# An antibody Fv against an Actinomadura glutaredoxin family protein

The site on this glutaredoxin family protein from Actinomadura logoneensis posed a mixed chemical problem: aromatic and aliphatic side chains lay among charges of both signs, so a binder had to cover greasy surface without stranding a charge.

Target: MLGKPGCHLCDVAREVILRVVADEGVRFEERDITRDEELHREYWEQIPVTLVNGVQTDYWRVNEKRLRAAIAKRRS

Starting Fv: VH: QVQLQESGPGLVKPSQTLSLTCTVSAYSFSSDYDWNWIRQHPGKGLEWIGYISYDGYTRYNPSLKSRVTISRDTSKNQFSLKLSSVTAADTAVYYCARLDKLEQHLSWGQGTTLTVSS VL: DIQMTQSPSSLSASVGDRVTITCRASQNILYKLAWYQQKPGKVPKPLIYSADESASGVPSRFSGSGSGTDFTLTISSLQPEDVATYFCHQLFFPHTTFGAGTKLELK

This is the structural model for those sequences.
């Protein structure tokens, strides 16, 4: 998830993602865009941005059903 | 439920500046919301004009960008549209609307008719 | 710019018919699409958001589907009160756009 500190939408999204990754047994990484000029320039209006293996699946919110489907699609 | 109400002059002469105000019940300067202006020409579809975000950032429809200013007055729970150099082509119903980023839909105002006529 | 192609532009159907309306986006918009109903002289009302999520108070006969570029609104059994114009609305950053609308009439 791409986000920043003090972001309410990021807090809502994180709660959903943490529940999903716990159930699915996958790794979760969060990045602070304020610490990377290129990420900030590209994503500052879309945060939180959710990616599964580098592919964007959502922004502003996380749809739990669609996140689970995207994770399942990446499993082999 | 959020309530939005447009107010403005109803009639404006060509070359003048249109000024509309949206008054919002329970206005919230939350990052959850963007504040939009949308218009509908007679018998036609909807055209997005632009928005102002909770922190005052604006984006405008590229076709209108040179003539549009959107602003807000947080002390009055209002945001406003100014459209300069109006012509008859600007005759439309103007709506204000709140975008809820979490629910991903608009809550619409009542609409106000603007006629541009000599 | 993301262009929304909505079809058909108009449709006549009988009470009880299954009605389908489509929108196609010029590029991938994920699932960021809403459907609105507008009756003459009224403001648009939400029906479906996030492609397939019903808005509050919307009859179960209305459903949405699709993702990526192809989206469908379905009315499973048309009622007389469903006569309206229907718009799709894409919410993909940075610019939002609307479909041209579908005018639904009774036969």
């Amino acid at each position: 998830m791409l986000g920043k500190p003090g972001c309410h939408l990021c807090d809502v999204a994180r709660e959903v993602i943490l529940r999903v990754v716990a159930d699915e047994g996958v790794r979760f990484e969060e990045r602070d865009i304020t610490r990377d000029e290129e990420l900030h320039r590209e994503y500052w209006e879309q945060i939180p941005v959710t990616l599964v293996n580098g592919v964007q699946t959502d922004y502003w919110r996380v749809n739990e059903k669609r996140l689970r489907a995207a994770i399942a699609k990446r499993r082999s | 439920q959020v309530q939005l109400q447009e107010s403005g002059p109803g009639l404006v002469k060509p070359s003048q500046t249109l000024s509309l105000t949206c008054t919002v019940s329970a206005y919230s300067f939350s990052s959850d919301y963007d504040w939009n202006w949308i218009r509908q020409h007679p018998g036609k579809g909807l055209e997005w004009i632009g928005y102002i975000s909770y922190d005052g950032y604006t984006r405008y429809n590229p076709s209108l960008k040179s003539r549009v200013t959107i602003s807000r007055d947080t002390s009055k729970n209002q945001f406003s549209l100014k459209l300069s150099s109006v012509t008859a082509a600007d005759t439309a119903v103007y709506y204000c609307a709140r975008l809820d980023k979490l629910e991903q839909h608009l809550s619409w105002g009542q609409g106000t008719t603007l006629t541009v006529s000599s | 710019d993301i262009q929304m192609t909505q079809s058909p532009s108009s449709l006549s159907a009988s009470v009880g018919d299954r009605v389908t309306i489509t929108c196609r986006a010029s590029q991938n918009i994920l699932y960021k699409l809403a459907w609105y109903q507008q009756k003459p002289g009224k403001v648009p009302k939400p029906l479906i958001y996030s492609a397939d999520e019903s808005a509050s108070g919307v009859p179960s006969r209305f459903s949405g589907s699709g993702s990526g570029t192809d989206f469908t609104l379905t009315i499973s059994s048309l009622q007389p009160e469903d006569v309206a114009t229907y718009f799709c609305h894409q919410l993909f950053f940075p610019h939002t756009t609307f479909g041209a609308g579908t005018k639904l009439e009774l036969k």

All structures and binding outcomes here were computed, and none was measured. Numbering is sequential along each chain. Binder residues are marked heavy or light, and unmarked residues are the target's. Each step altered the working design, the best so far.

## 1. Light 32 and 52

Serine went in place of light Lys32, which paired with Asp58 and hydrogen-bonded to the Tyr59 backbone, and leucine in place of light Asp52, which paired with Arg66. Predicted binding fell below that of the working design, which stayed unchanged. Serine still bonded to Tyr59, but leucine found no partner. Losing both salt bridges was the likely cost.

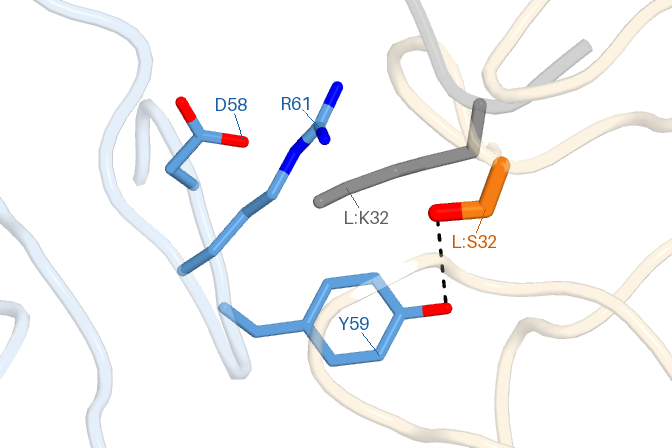
Serine (orange) in place of light Lys32 (gray), with target Asp58, Tyr59 and Arg61 (blue). Here and below, any dashes link polar atoms that lie close in one sampled model; some don't hold up in repeat predictions, and the text doesn't count them.

## 2. Heavy 101 and light 93

Serine went in place of heavy Lys101, which lay against Leu9 and Trp60, and tyrosine in place of light Phe93, which contacted Glu45, Gln46 and Tyr59. The variant looked like a far worse binder in the prediction and was dropped. Its placement was too uncertain for contacts to explain why.

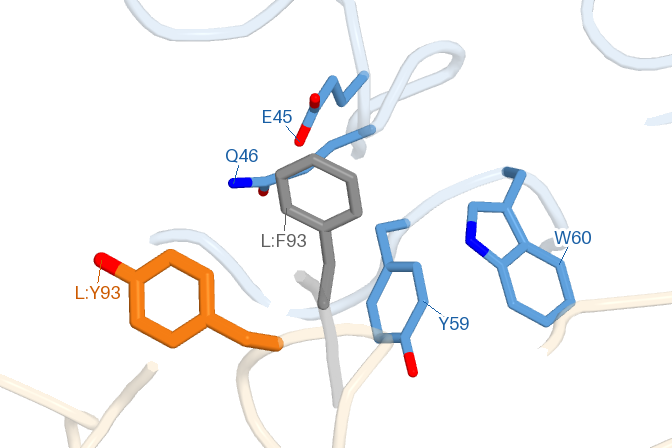
Tyrosine in place of light Phe93, with target Glu45, Gln46, Tyr59 and Trp60.

## 3. Heavy 31 and 57

Leucine went in place of heavy Ser31, which grazed His8 and Leu9, and tryptophan in place of heavy Tyr57, which rested on Trp44 and Glu45. The binder became neither tighter nor weaker in the model, and the working design stood. Leucine reached Cys7 and Leu9, while tryptophan kept only Trp44, so gain and loss may have cancelled.

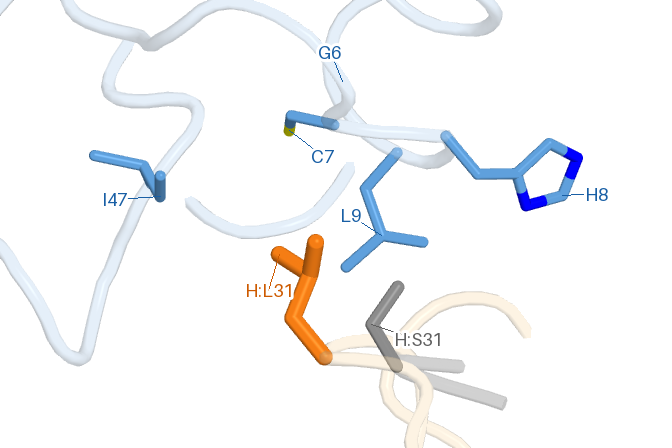
Leucine in place of heavy Ser31, with target Cys7, His8 and Leu9.

## 4. Heavy 103 and light 32

Alanine went in place of heavy Glu103, which brushed Arg61, and tryptophan in place of light Lys32, the partner of Asp58. Computed binding went down, and neither was kept. Alanine made no lasting contact. Tryptophan covered Asp58 and Tyr59 without lysine's salt bridge or hydrogen bond, probably a poor exchange beside a carboxylate.

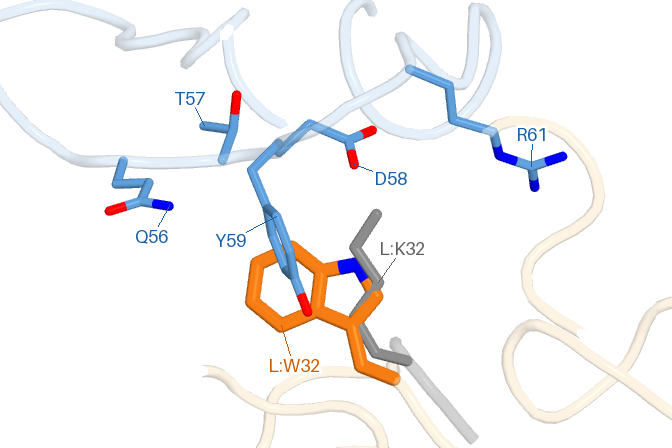
Tryptophan in place of light Lys32, with target Asp58, Tyr59 and Arg61.

## 5. Light 32 and 93

Glutamine went in place of light Lys32, at Asp58, and lysine in place of light Phe93, which packed against Tyr59 and bonded to its backbone. This variant was predicted to be a worse binder and was set aside. Glutamine hydrogen-bonded to Asp58, while the new lysine only skimmed Tyr59. The lost charge pair, the lost ring or both could have been responsible.

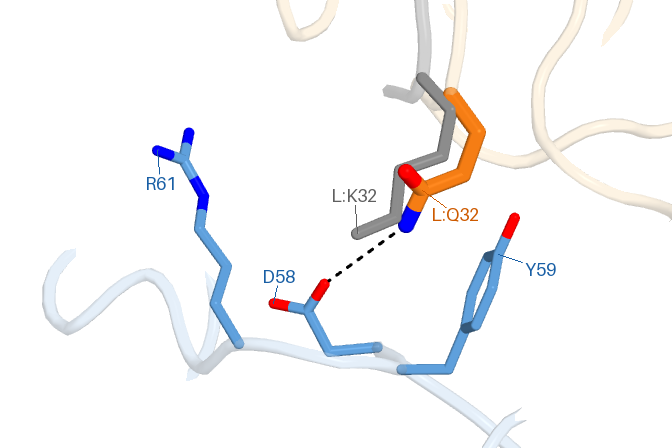
Glutamine in place of light Lys32, with target Asp58, Tyr59 and Arg61.

## 6. Heavy 99 and 101

Phenylalanine went in place of heavy Leu99 and glutamine in place of heavy Lys101. Both old residues touched Trp60, and the lysine also met Leu9. With these introduced, the modelled binder became weaker, and they were discarded. No reliable complex emerged, leaving the cause unclear.

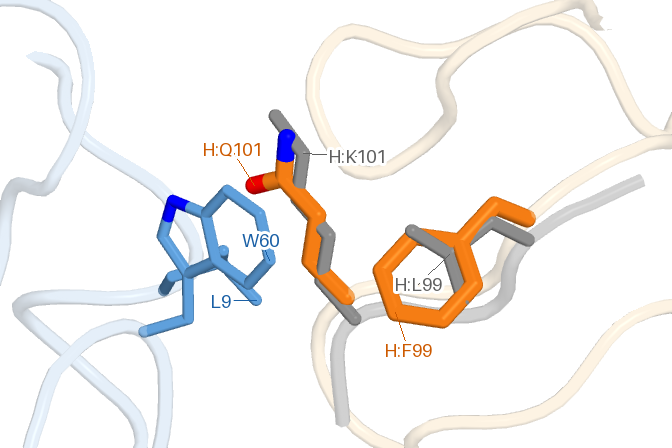
Phenylalanine in place of heavy Leu99 and glutamine in place of heavy Lys101, with target Leu9 and Trp60.

## 7. Heavy 34 and 53

Phenylalanine went in place of heavy Asp34, which grazed Trp60, and asparagine in place of heavy Ser53, which had no steady contact. Predicted binding rose, and this became the working design. Phenylalanine packed against Glu45 and Trp60, and asparagine hydrogen-bonded to Glu45. Trading an acid near Glu45 for a ring and adding a hydrogen-bond donor both plausibly helped, though neither was tested alone.

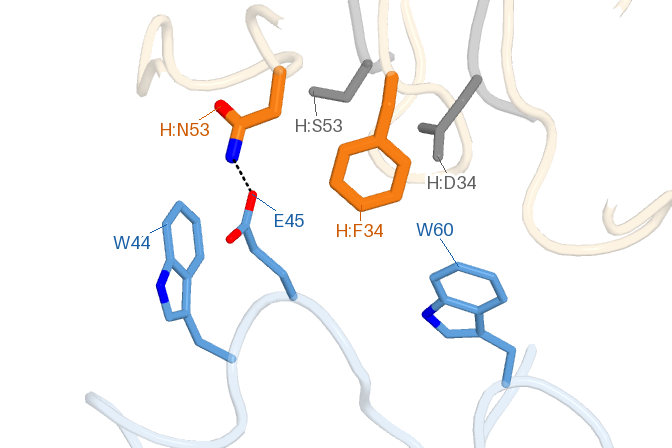
Phenylalanine in place of heavy Asp34 and asparagine in place of heavy Ser53, with target Trp44, Glu45 and Trp60.

## 8. Light 31 and 93

Histidine went in place of light Tyr31, which leaned on Arg66, and glycine in place of light Phe93, which now touched Trp60 and bonded to Tyr59. The variant looked like a worse binder by computation and was not retained. Histidine kept Arg66 and added a hydrogen bond to Asp58, but glycine lost both contacts, which probably outweighed that gain.

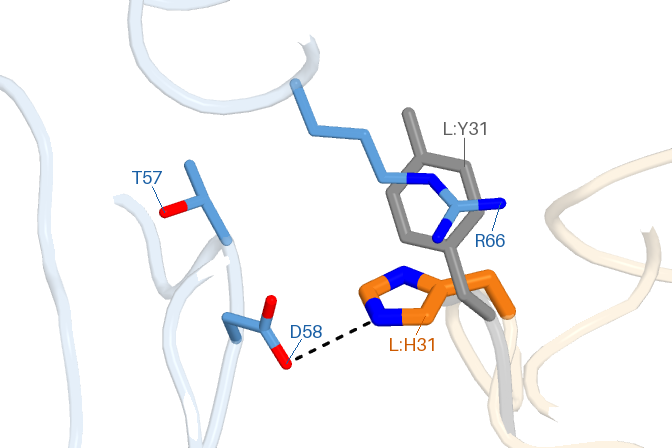
Histidine in place of light Tyr31, with target Thr57, Asp58 and Arg66.

## 9. Heavy 102 and light 49

Tryptophan went in place of heavy Leu102, which lay against Arg61 and made a backbone hydrogen bond to it, and arginine in place of light Tyr49, a framework residue that brushed Arg61. The binder became tighter in the prediction, and both were carried forward. Tryptophan preserved the Arg61 contacts and also spanned Leu9 and Val12. That hydrophobic coverage seemed the likelier benefit, since the arginine put positive charge beside Arg61.

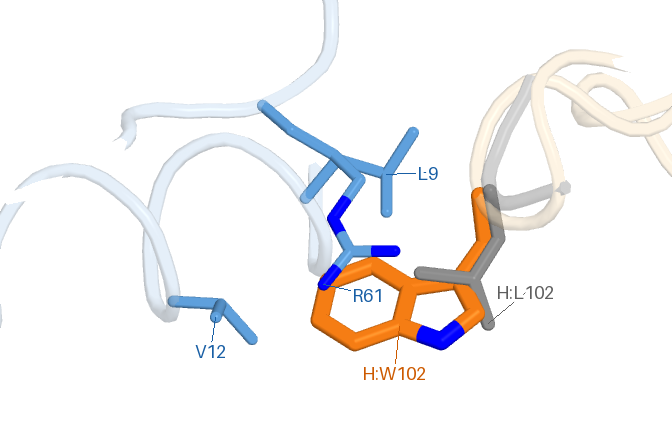
Tryptophan in place of heavy Leu102, with target Leu9, Val12 and Arg61.

## 10. Heavy 101 and light 31

Threonine went in place of heavy Lys101, at Leu9 and Trp60, and phenylalanine in place of light Tyr31, at Arg66. Expected binding declined, so the working design remained. Phenylalanine held on to Arg66, but threonine touched only Trp60, and heavy Phe34 lost its Trp60 contact. Lysine's long carbon chain may have been needed to reach Leu9.

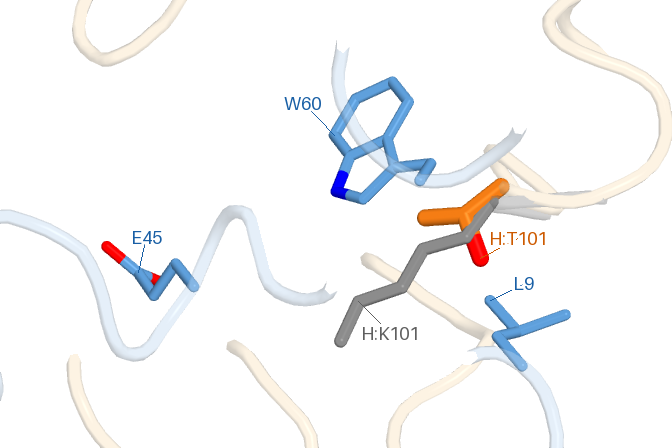
Threonine in place of heavy Lys101, with target Leu9, Glu45 and Trp60.

## 11. Light 32 and 52

Valine went in place of light Lys32 and threonine in place of light Asp52, the respective partners of Asp58 and Arg66. The modelled variant looked like a far worse binder and was rejected. Valine merely packed against Tyr59, and threonine had no stable contact. As in step 1, removing both salt bridges was the probable cause.

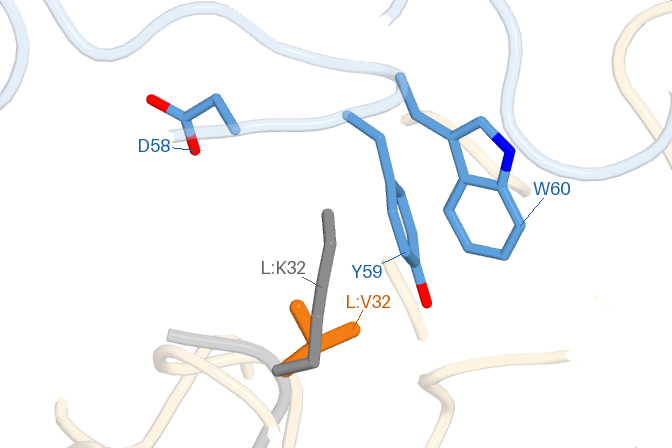
Valine in place of light Lys32, with target Asp58, Tyr59 and Trp60.

## 12. Light 50 and 52

Tyrosine went in place of light Ser50, which hydrogen-bonded to Arg66, and lysine in place of light Asp52, which paired with the same arginine. The binder was computed to become far weaker, and neither was adopted. Tyrosine lay against Arg61 instead, and lysine engaged nothing. Arg66 thus lost its polar partners, and the reversed charge may also have repelled it.

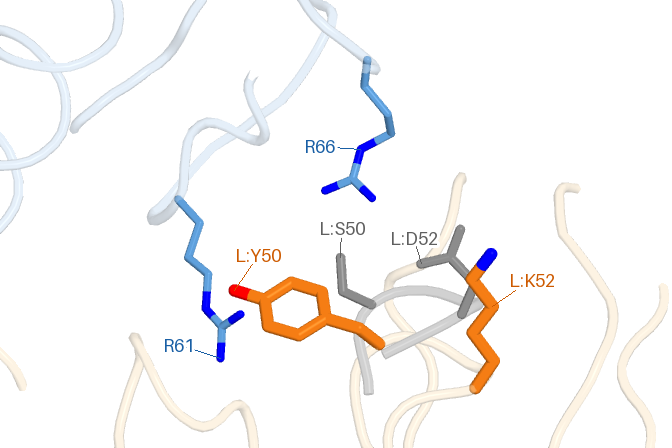
Tyrosine in place of light Ser50 and lysine in place of light Asp52, with target Arg61 and Arg66.

## 13. Heavy 57 and light 30

Tryptophan went in place of heavy Tyr57, at Trp44, and alanine in place of light Leu30, which touched Gln56. Predicted binding dropped, leaving the working design as it was. Tryptophan still met Trp44, whereas alanine fell short of the target. Because the same tryptophan appeared in the neutral step 3, the lost leucine packing was the stronger suspect.

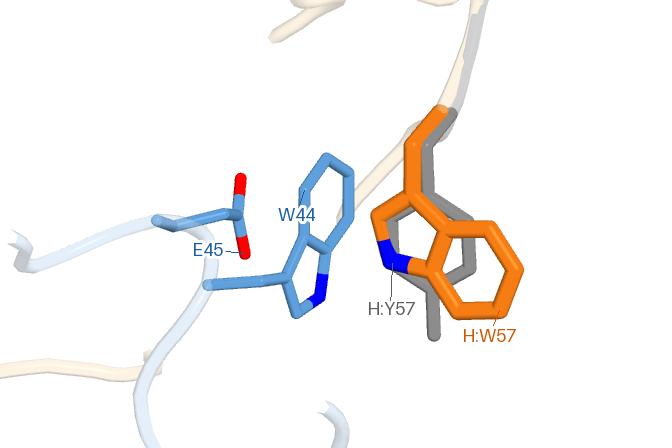
Tryptophan in place of heavy Tyr57, with target Trp44 and Glu45.

## 14. Heavy 55 and light 49

Serine went in place of heavy Asp55, which rested on Trp44, and alanine in place of light Arg49, which sat near Arg61. The variant looked like a better binder in the model and became the working design. Serine kept the Trp44 contact, alanine stayed clear of the target, and light Glu53 regained a salt bridge with Arg61. Relieving repulsion between the arginines probably helped, as might removing a charge from beside Trp44.

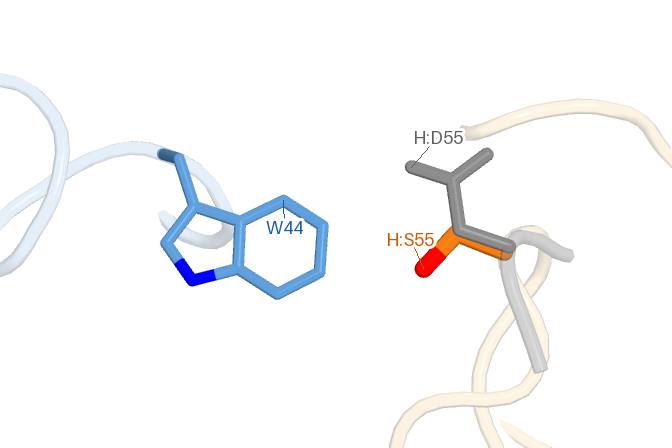
Serine in place of heavy Asp55, with target Trp44.

## 15. Heavy 32 and light 30

Glycine went in place of heavy Asp32, which skimmed Leu9, and isoleucine in place of light Leu30, which now stretched from Gln56 to Tyr59. With these, the binder became weaker in the prediction, and both were left out. Glycine lost touch, isoleucine covered only Asp58 and Tyr59, and heavy Lys101 lost a hydrogen bond to the Glu45 backbone. Poorer strand coverage or a looser heavy-chain loop could explain the decline.

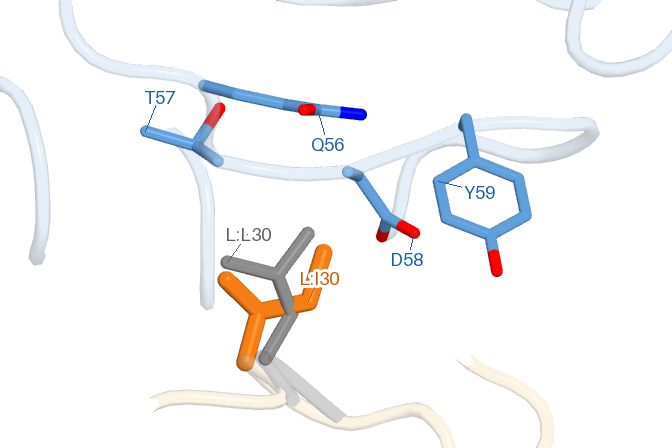
Isoleucine in place of light Leu30, with target Gln56, Thr57, Asp58 and Tyr59.

## The final design and what the target wanted

The best design came from step 14, carrying heavy Phe34, Asn53, Ser55 and Trp102 and light Ala49. It had a confidently modelled interface and was predicted to bind far better than the start.

Final Fv: VH: QVQLQESGPGLVKPSQTLSLTCTVSAYSFSSDYFWNWIRQHPGKGLEWIGYINYSGYTRYNPSLKSRVTISRDTSKNQFSLKLSSVTAADTAVYYCARLDKWEQHLSWGQGTTLTVSS VL: DIQMTQSPSSLSASVGDRVTITCRASQNILYKLAWYQQKPGKVPKPLIASADESASGVPSRFSGSGSGTDFTLTISSLQPEDVATYFCHQLFFPHTTFGAGTKLELK

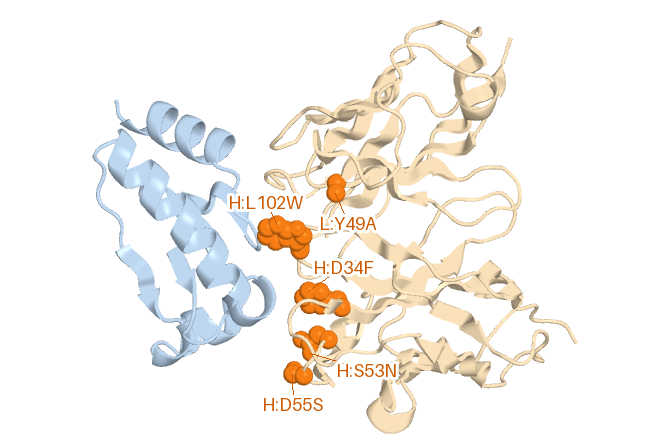
The final complex, with the target pale blue, the binder pale orange and side chains that differ from the start as orange spheres.

Substitutions came in pairs, so preferences at single positions remained inferences. On the light chain, the predictions favored complementary charges: Lys32 for target Asp58, Asp52 with the small polar Ser50 for target Arg66, and Glu53 for target Arg61. They also favored keeping light Leu30 along the target's strand and light Phe93 beside Tyr59 and Trp60.

On the heavy chain, they favored aromatic cover, with Phe34 at target Trp60 and Trp102 across target Leu9, Val12 and Arg61, alongside the long side chain of Lys101. Target Glu45 suited donors such as heavy Tyr51, Asn53 and Arg59, and target Trp44 suited uncharged neighbors.

The predictions argued against breaking the salt bridges to Asp58 and Arg66, placing positive charge beside the target's arginines, and trimming side chains that were already well packed.